# Nanobody mutations against an Exiguobacterium glutaredoxin family protein

The starting design was a 119-residue nanobody (VHH), modelled against a glutaredoxin family protein from Exiguobacterium. All structures and outcomes here were computed, and none was confirmed by experiment. Residues are numbered sequentially along each chain, not by an antibody scheme.

Target sequence: MKITVYTSENCTFCKLQKEFMLEKGLNYTNVNIYESKEKFDAFKSEDGIGTPLTIVEKDNGEKVKIHGFNLLEIEKQLQLSDNN

Starting design: EVQLVESGGGLVQPGGSLRLSCAASGRTSGRHFYGWFRQAPGQEREFVALIIWSVGIADYSDSAKGRFTISRDNAKNTVYLQMNSLKPEDTGVYFCAAMSGSYDLEDYWGQGTQVTVSS

Folding the sequences together gives this model.
């Protein structure tokens, strides 16, 4: 399972989600969408509208996109969920 | 639906302190984030502090860091903002917010409480 979180600097929900994920011991890749054109283009290619945007790529090839810091969906997909 | 009632605003001298309270009532389904925004006359509403209700993790604006502390009391369904070292630029109407963090649910807002920092 691979987790990517698209973020921006002035984004309170991004900061809250990152802190929440650290508290849960989750490994993820942070991509700041304004660090380069390449990173912004990657965000838009995932149909990015705003931050945070969380992409979960499961080992079976399934891909889940979570828009905003949706706490219940994050918990379901990343932590104690049996979901596959 | 959630109903939010703020209290604790007032007039205070620079360097003083105030403690704002926001009592939440009604259904809070889907609103996992509680906090405070403020608005000075002629300005847009700006972020002050937000807390994840379930775990107590908080974020603050740059202007609030080190001076303000957000907390919550589960038993009273109340969120607090302790404001210390108040400055004239902190003057404004402070709104309590209950937010989902998601695009598809509306946020709830209180009616606001006035904070005035003036000599």
């Amino acid at each position: 399972m691979k987790i990517t979180v698209y973020t921006s600097e002035n984004c309170t929900f991004c900061k809250l989600q990152k802190e929440f994920m650290l508290e849960k011991g989750l490994n993820y890749t942070n991509v700041n969408i304004y660090e380069s054109k390449e990173k912004f283009d990657a965000f838009k290619s995932e149909d990015g509208i705003g931050t945070p945007l969380t992409i979960v790529e499961k080992d079976n090839g399934e891909k889940v996109k979570i828009h905003g810091f949706n706490l219940l969906e994050i918990e379901k997909q990343l932590q104690l969920s049996d979901n596959n | 639906e959630v109903q939010l009632v703020e209290s604790g605003g007032g007039l205070v001298q620079p360097g003083g302190s105030l403690r704002l309270s926001c009592a939440a009532s009604g259904r809070t389904s889907g609103r996992h984030f509680y906090g405070w925004f403020r608005q000075a006359p002629g300005q847009e509403r700006e972020f002050v502090a937000l807390i994840i209700w379930s775990v107590g993790i908080a974020d603050y604006s740059d202007s609030a860091k080190g001076r303000f502390t957000i907390s919550r009391d589960n038993a009273k369904n109340t969120v607090y903002l302790q404001m210390n070292s108040l400055k004239p630029e902190d003057t404004g109407v402070y709104f309590c917010a209950a937010m989902s963090g998601s695009y598809d649910l509306e946020d709830y807002w209180g009616q606001g409480t006035q904070v005035t920092v003036s000599s």

The nanobody sat on a largely hydrophobic patch formed by the target's helical residues Phe13, Leu16 and Phe20 and its loop residue Phe69. Phe33 of CDR1, Leu50, Ile52, Val55 and Ile57 of CDR2, and Met99 of CDR3 covered this patch. At one edge, the binder's Phe47 and Asp59 met target Thr12, and its Lys65 lay near the like charge of target Lys15. Elsewhere, CDR1 reached target Leu71 and Leu72, while CDR3 ran along target His67 to Phe69. This design was the first running best.

## The central patch and the loops around it

The first candidate was I52T, in CDR2, where isoleucine had packed against the target's Leu16, Phe20 and Phe69. The modelled interaction became much weaker, and no reliable pose emerged. Threonine is smaller and would bring a hydroxyl into nonpolar surroundings, probably a poor trade.

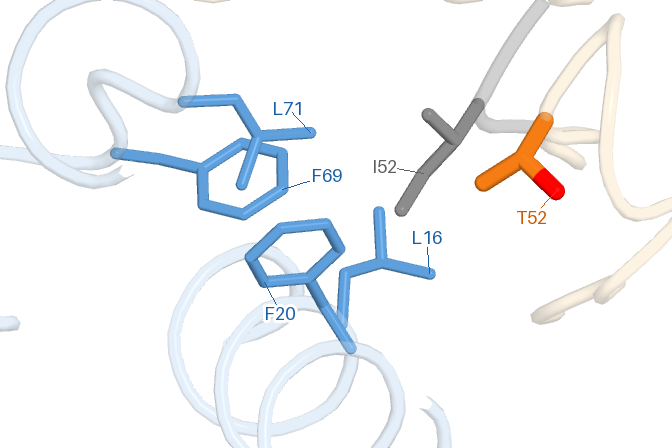
I52T is shown with target Leu16, Phe20, Phe69 and Leu71, with the old side chain in gray, the new one in orange and target residues in blue. Here and below, any dashes link polar atoms that lie close in one sampled model; some don't hold up in repeat predictions, and the text doesn't count them.

S102Y replaced a CDR3 serine that only grazed target Asn70. It weakened the modelled interaction greatly. The tyrosine packed against Asn70, but the binder's Val55 lost target Phe20, suggesting that the ring was accommodated by shifting the nanobody.

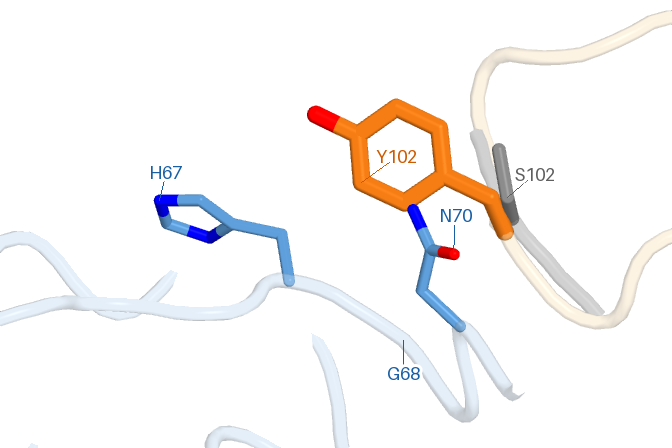
S102Y is shown beside target His67, Gly68 and Asn70.

In CDR1, S29N changed a serine with no lasting target contact. The modelled interaction was essentially unchanged. Asparagine found no partner either, as might be expected of a polar swap outside the interface, and it was not kept.

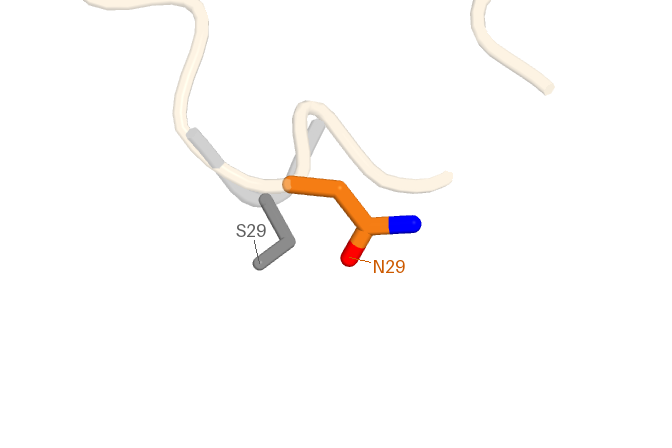
S29N is shown with no target residue close enough to draw.

I57R altered the CDR2 residue lying across target Glu19, Phe20 and Glu23. The modelled interaction was far weaker, and the complex could not be placed with confidence. Although the glutamates might seem to invite arginine, compact nonpolar packing against the helix probably mattered more than charge.

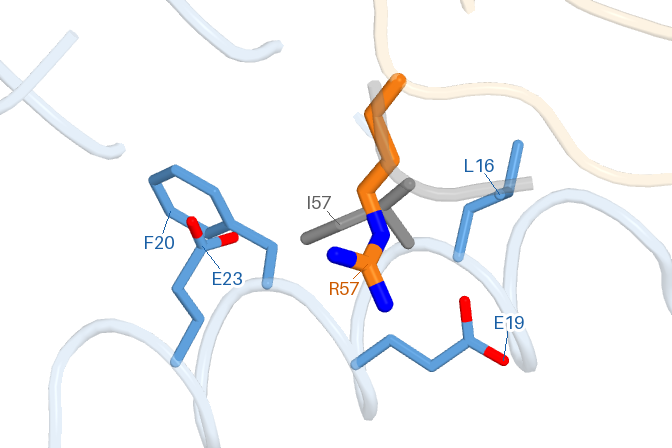
I57R is shown with target Leu16, Glu19, Phe20 and Glu23.

I57P+S102A+Y103K changed the same isoleucine, the serine near target Asn70, and a CDR3 tyrosine that packed on target His67 and Gly68 and hydrogen-bonded to the backbone of target Gly50. Together they made the modelled interaction much weaker, leaving no dependable pose. Proline could have distorted CDR2, but the three effects could not be separated.

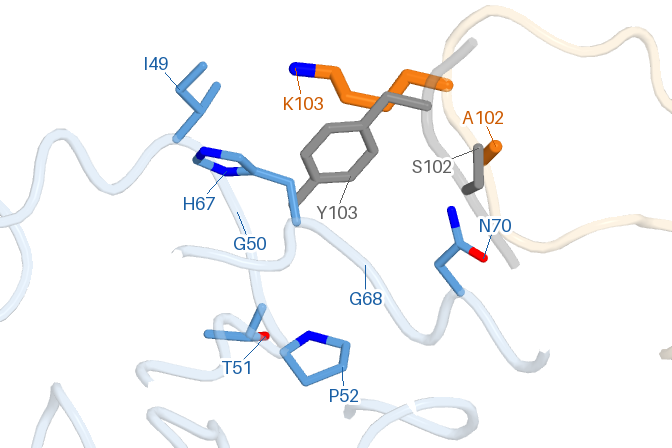
Y103K and S102A are laid onto the earlier design's pose, near target Gly50, His67, Gly68 and Asn70.

## The polar margins of CDR2 and CDR3

D59E lengthened a CDR2 aspartate that hydrogen-bonded to target Thr12 and packed against Lys15 and Leu16. A large weakening of the modelled interaction followed. Glutamate kept that packing but lost the hydrogen bond and approached the negative charge of target Glu19. The binder's Phe33 also lost target Leu16, and its Val55 and Ile57 lost Phe20, so repulsion at the margin may have unsettled the centre.

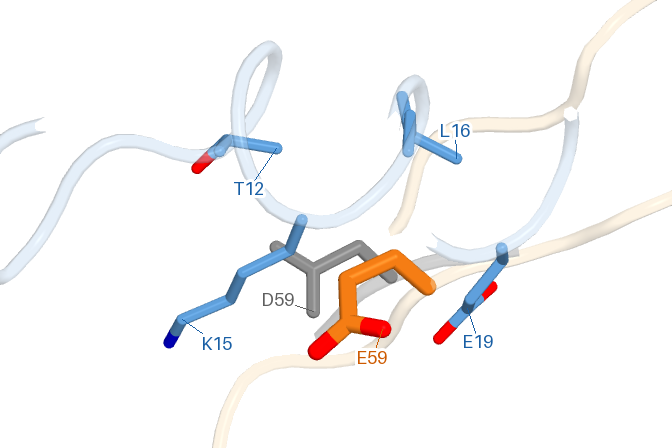
D59E is shown among target Thr12, Lys15, Leu16 and Glu19.

Y103T exchanged the tyrosine that reached target Gly50, His67 and Gly68. The modelled interaction weakened. Threonine held no steady target contact, apparently being unable to meet this surface.

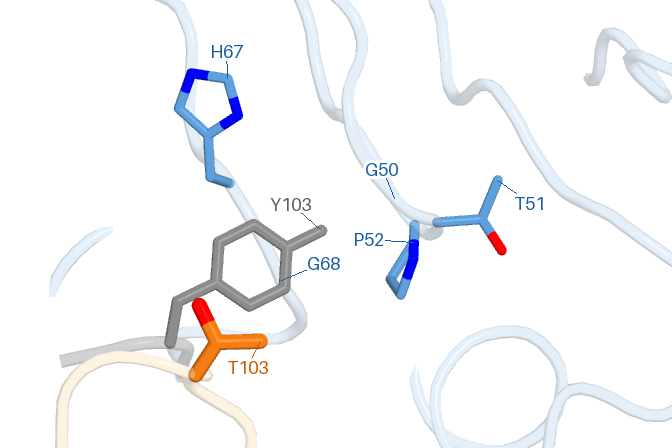
Y103T is shown with target Gly50, Thr51, Pro52, His67 and Gly68.

D59G+M99I+Y103F combined mutations of the aspartate bonded to target Thr12, the methionine on target Phe13 and the tyrosine bonded to target Gly50. This candidate's modelled interaction was far weaker, and its pose was uncertain. It removed the groups making those hydrogen bonds and reshaped a central side chain, so no one mutation could be blamed from this result.

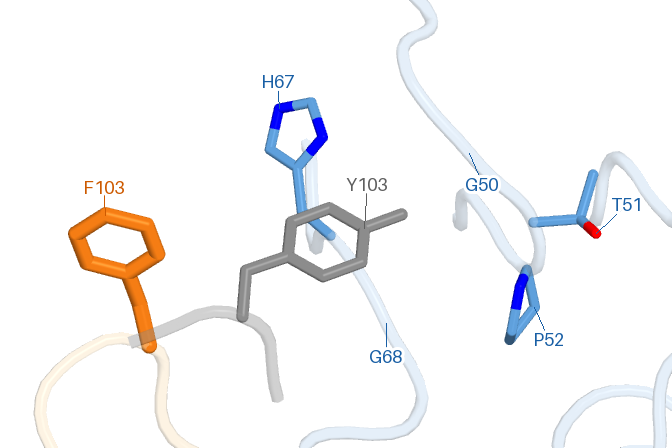
Y103F is laid onto the earlier design's pose, with target Gly50, Thr51, Pro52, His67 and Gly68.

A58G trimmed a CDR2 alanine that just brushed target Leu16. The modelled interaction became much weaker, with no convincing pose. So light a contact did not explain the loss, though glycine may have loosened the backbone between the binder's Ile57 and Asp59. The starting design remained the running best.

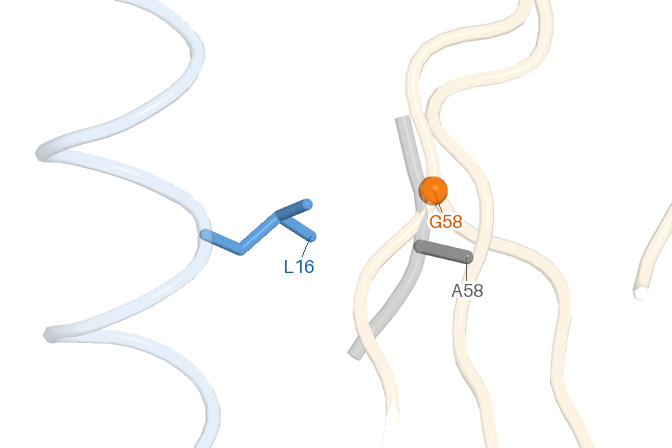
A58G is shown next to target Leu16.

## CDR1 by Leu71 and Leu72, and CDR3 by His67

H32P replaced a CDR1 histidine resting on target Leu71 and Leu72. The modelled interaction grew stronger, and this candidate became the running best. Proline packed on Leu71 alone. Its nonpolar ring may have suited the leucine better, or its restricted backbone may have steadied the loop.

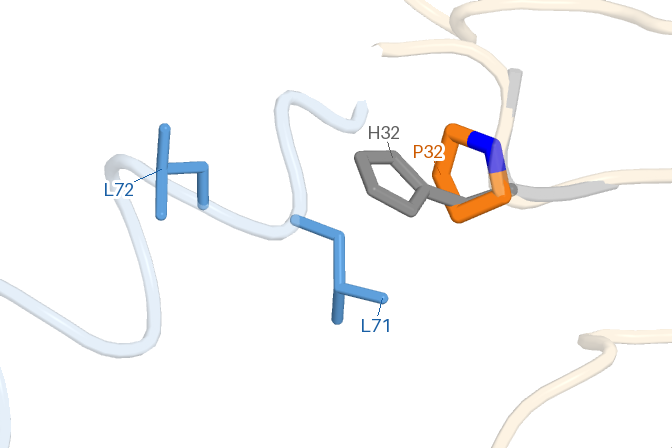
H32P is shown with target Leu71 and Leu72.

On that background, G30R added a side chain at a CDR1 position without steady target contact. It strengthened the modelled interaction and was carried forward. Arginine itself only skimmed target Leu72, but the binder's Ser29 now packed on that leucine. Binder Tyr103 also packed on target Gly50 and regained its hydrogen bond to that backbone. The benefit therefore seemed indirect, perhaps through a changed loop shape.

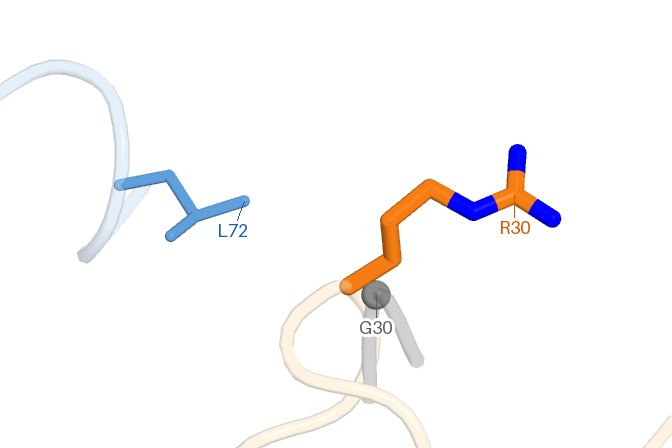
G30R is shown beside target Leu72.

S29N+R31Y+Y103P came next. In the running best, Ser29 packed on target Leu72 and Arg31 had no steady partner, while Tyr103 touched target Gly50 and His67 and hydrogen-bonded to the Gly50 and Thr51 backbone. The modelled interaction got stronger, and all three mutations entered the running best.

Asn29 only grazed Leu72, Tyr31 made no lasting contact, and Pro103 kept just the packing on His67. These contacts did not explain the gain, and no mutation could be credited alone. Proline may have stiffened CDR3 while holding a contact that threonine had lost. The tyrosine's hydrogen bonds were evidently dispensable in this combination.

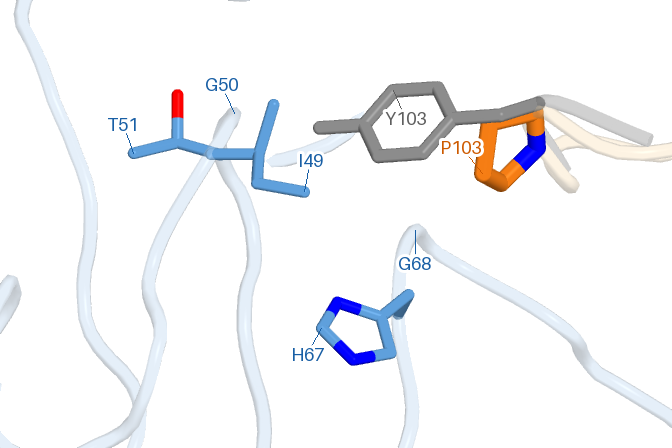
Y103P is shown with target Ile49, Gly50, Thr51, His67 and Gly68.

## The surface around Phe13, Leu16 and Phe69

L50Y changed the CDR2 leucine seated on target Phe13 and Leu16. The modelled interaction was much weaker than that of the new running best, and no trustworthy pose was found. A longer, rigid side chain with a polar tip probably did not fit there.

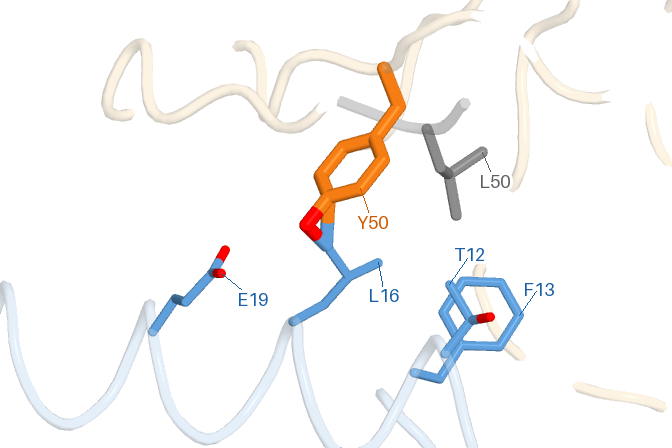
L50Y is shown with target Thr12, Phe13, Leu16 and Glu19.

I52W revisited the isoleucine among target Leu16, Phe20 and Phe69. It caused a large drop in the strength of the modelled interaction. Tryptophan kept both phenylalanines and reached Leu71 but left Leu16. The binder's Val55 and Ile57 lost Phe20, and Ile57 also lost Glu23, which a new salt bridge from binder Asp59 to target Lys15 did not offset. Taken with threonine, this suggested that position 52 needed both the size and the nonpolar character of isoleucine.

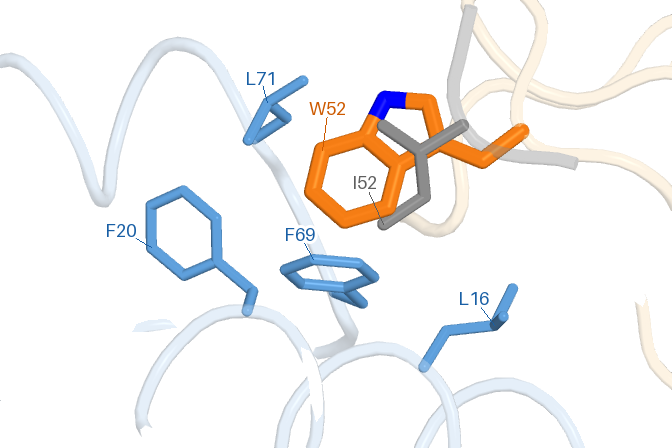
I52W is shown with target Leu16, Phe20, Phe69 and Leu71.

V55T+M99Y+S100T altered the valine on target Phe20, the methionine on Phe13 and a CDR3 serine lightly touching Phe69 and Asn70. The modelled interaction came out far weaker, without a reliable binding mode. Added polarity at Phe20 and crowding at Phe13 were both plausible causes, but neither was isolated.

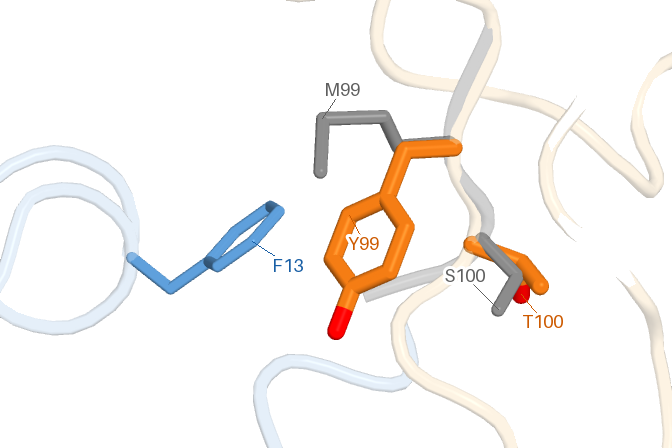
M99Y and S100T are laid onto the earlier design's pose, with target Phe13.

G101F changed the CDR3 glycine whose backbone hydrogen-bonded to that of target Phe69. The modelled interaction weakened sharply, and the pose became uncertain. Glycine probably allowed a close approach of the backbones that a phenyl ring obstructed.

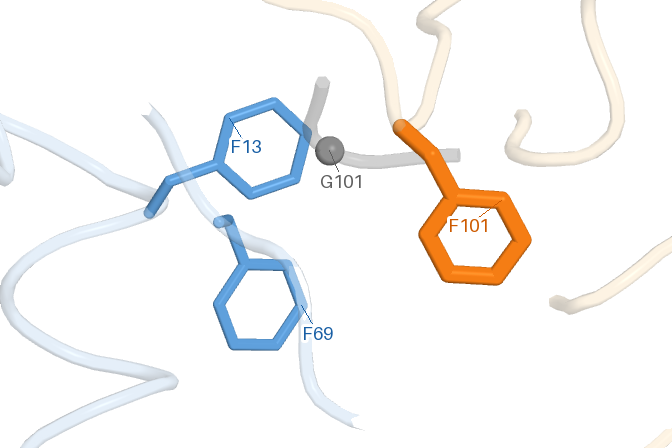
G101F is shown beside target Phe13 and Phe69.

M99I, now on its own, replaced the methionine against target Phe13. The result was a much weaker modelled interaction. Isoleucine still touched Phe13, but binder Phe33 lost target Leu16 and binder Ile57 lost Phe20. Methionine's flexible, unbranched chain likely fitted where a branched or bulky one could not, which would also be consistent with the earlier combinations at this position.

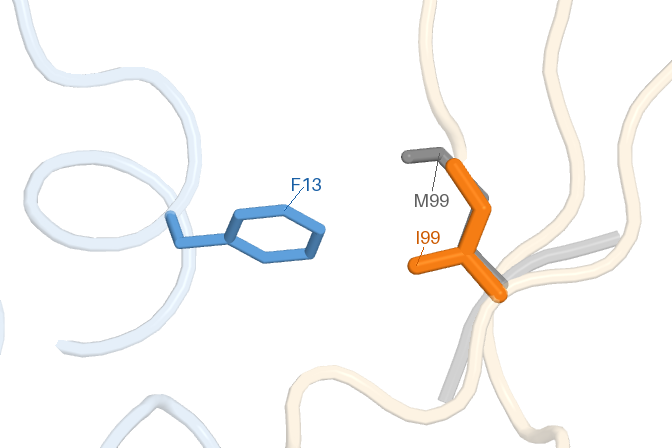
M99I is shown against target Phe13.

S102F replaced the serine that now lightly touched target His67 and Asn70. The modelled interaction got weaker. Phenylalanine packed on Asn70, while binder Pro103 lost His67. As with tyrosine, an aromatic ring here seemed to gain its contact at the expense of another.

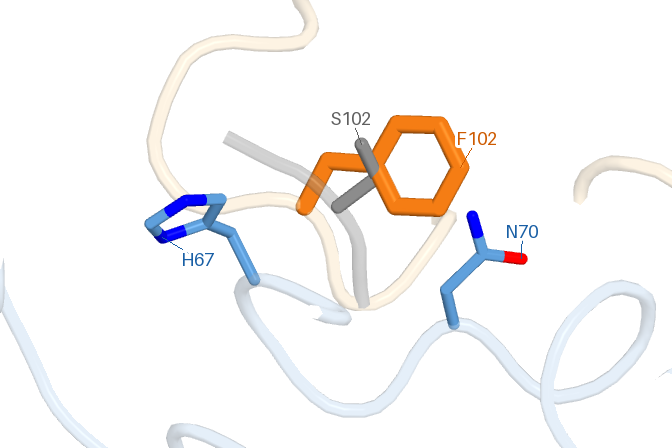
S102F is shown with target His67 and Asn70.

F33H changed the CDR1 phenylalanine spanning target Phe13, Leu16 and Phe69. This weakened the modelled interaction. Histidine kept both phenylalanines and added a hydrogen bond to the Phe69 backbone, but it lost Leu16, and binder Ile57 lost Phe20. The bond apparently did not repay the loss of nonpolar packing.

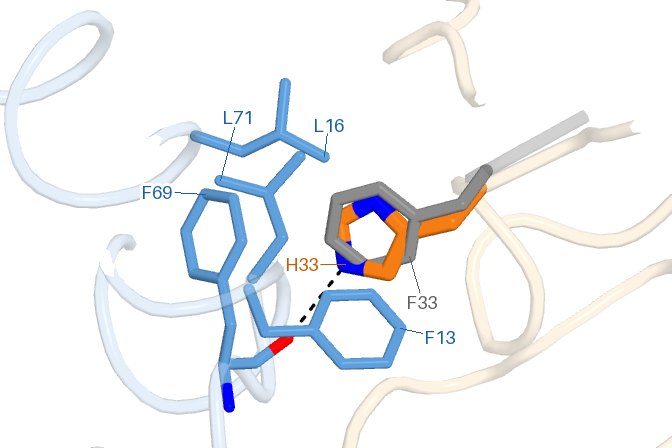
F33H is shown with target Phe13, Leu16, Phe69 and Leu71.

## The resulting interface

The overall best design carried S29N+G30R+R31Y+H32P+Y103P. Its modelled interaction was much stronger than that of the starting design, and its interface was predicted with confidence.

Final design: EVQLVESGGGLVQPGGSLRLSCAASGRTNRYPFYGWFRQAPGQEREFVALIIWSVGIADYSDSAKGRFTISRDNAKNTVYLQMNSLKPEDTGVYFCAAMSGSPDLEDYWGQGTQVTVSS

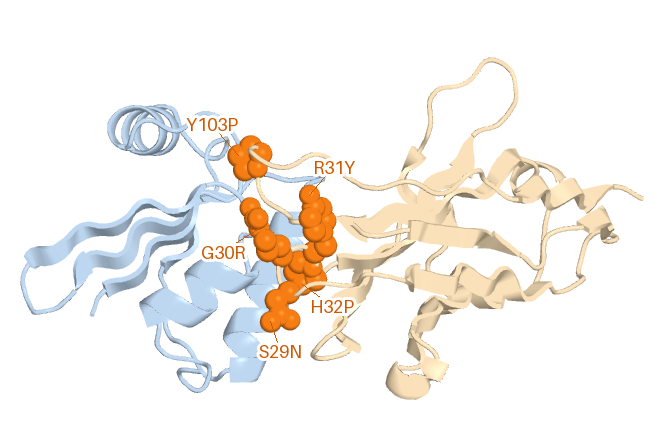
The whole final complex is shown with the target in pale blue, the binder in pale orange and the side chains that differ from the start as orange spheres.

The predictions favored closely fitted nonpolar side chains over the target's Phe13, Leu16, Phe20 and Phe69. On the binder, that meant aromatic Phe33, aliphatic Leu50, Ile52 and Ile57, and flexible Met99, with Val55 on Phe20 and Phe47 on Thr12 completing the surface. They also favored Gly101 for backbone pairing with target Phe69, a small residue at 102, alanine at 58 and the short aspartate at 59, although its hydrogen bond to Thr12 was absent from the final model.

The predicted gains came at the rim, from Pro32 against target Leu71, Arg30 near Leu72, and the combination that placed Pro103 on His67. The changes to avoid were added bulk or polarity over the central patch, branching at 99, aromatic rings at 101 or 102, and a longer acid near target Glu19. New contacts did not help in these models when they cost the binder its hold on Leu16 or Phe20.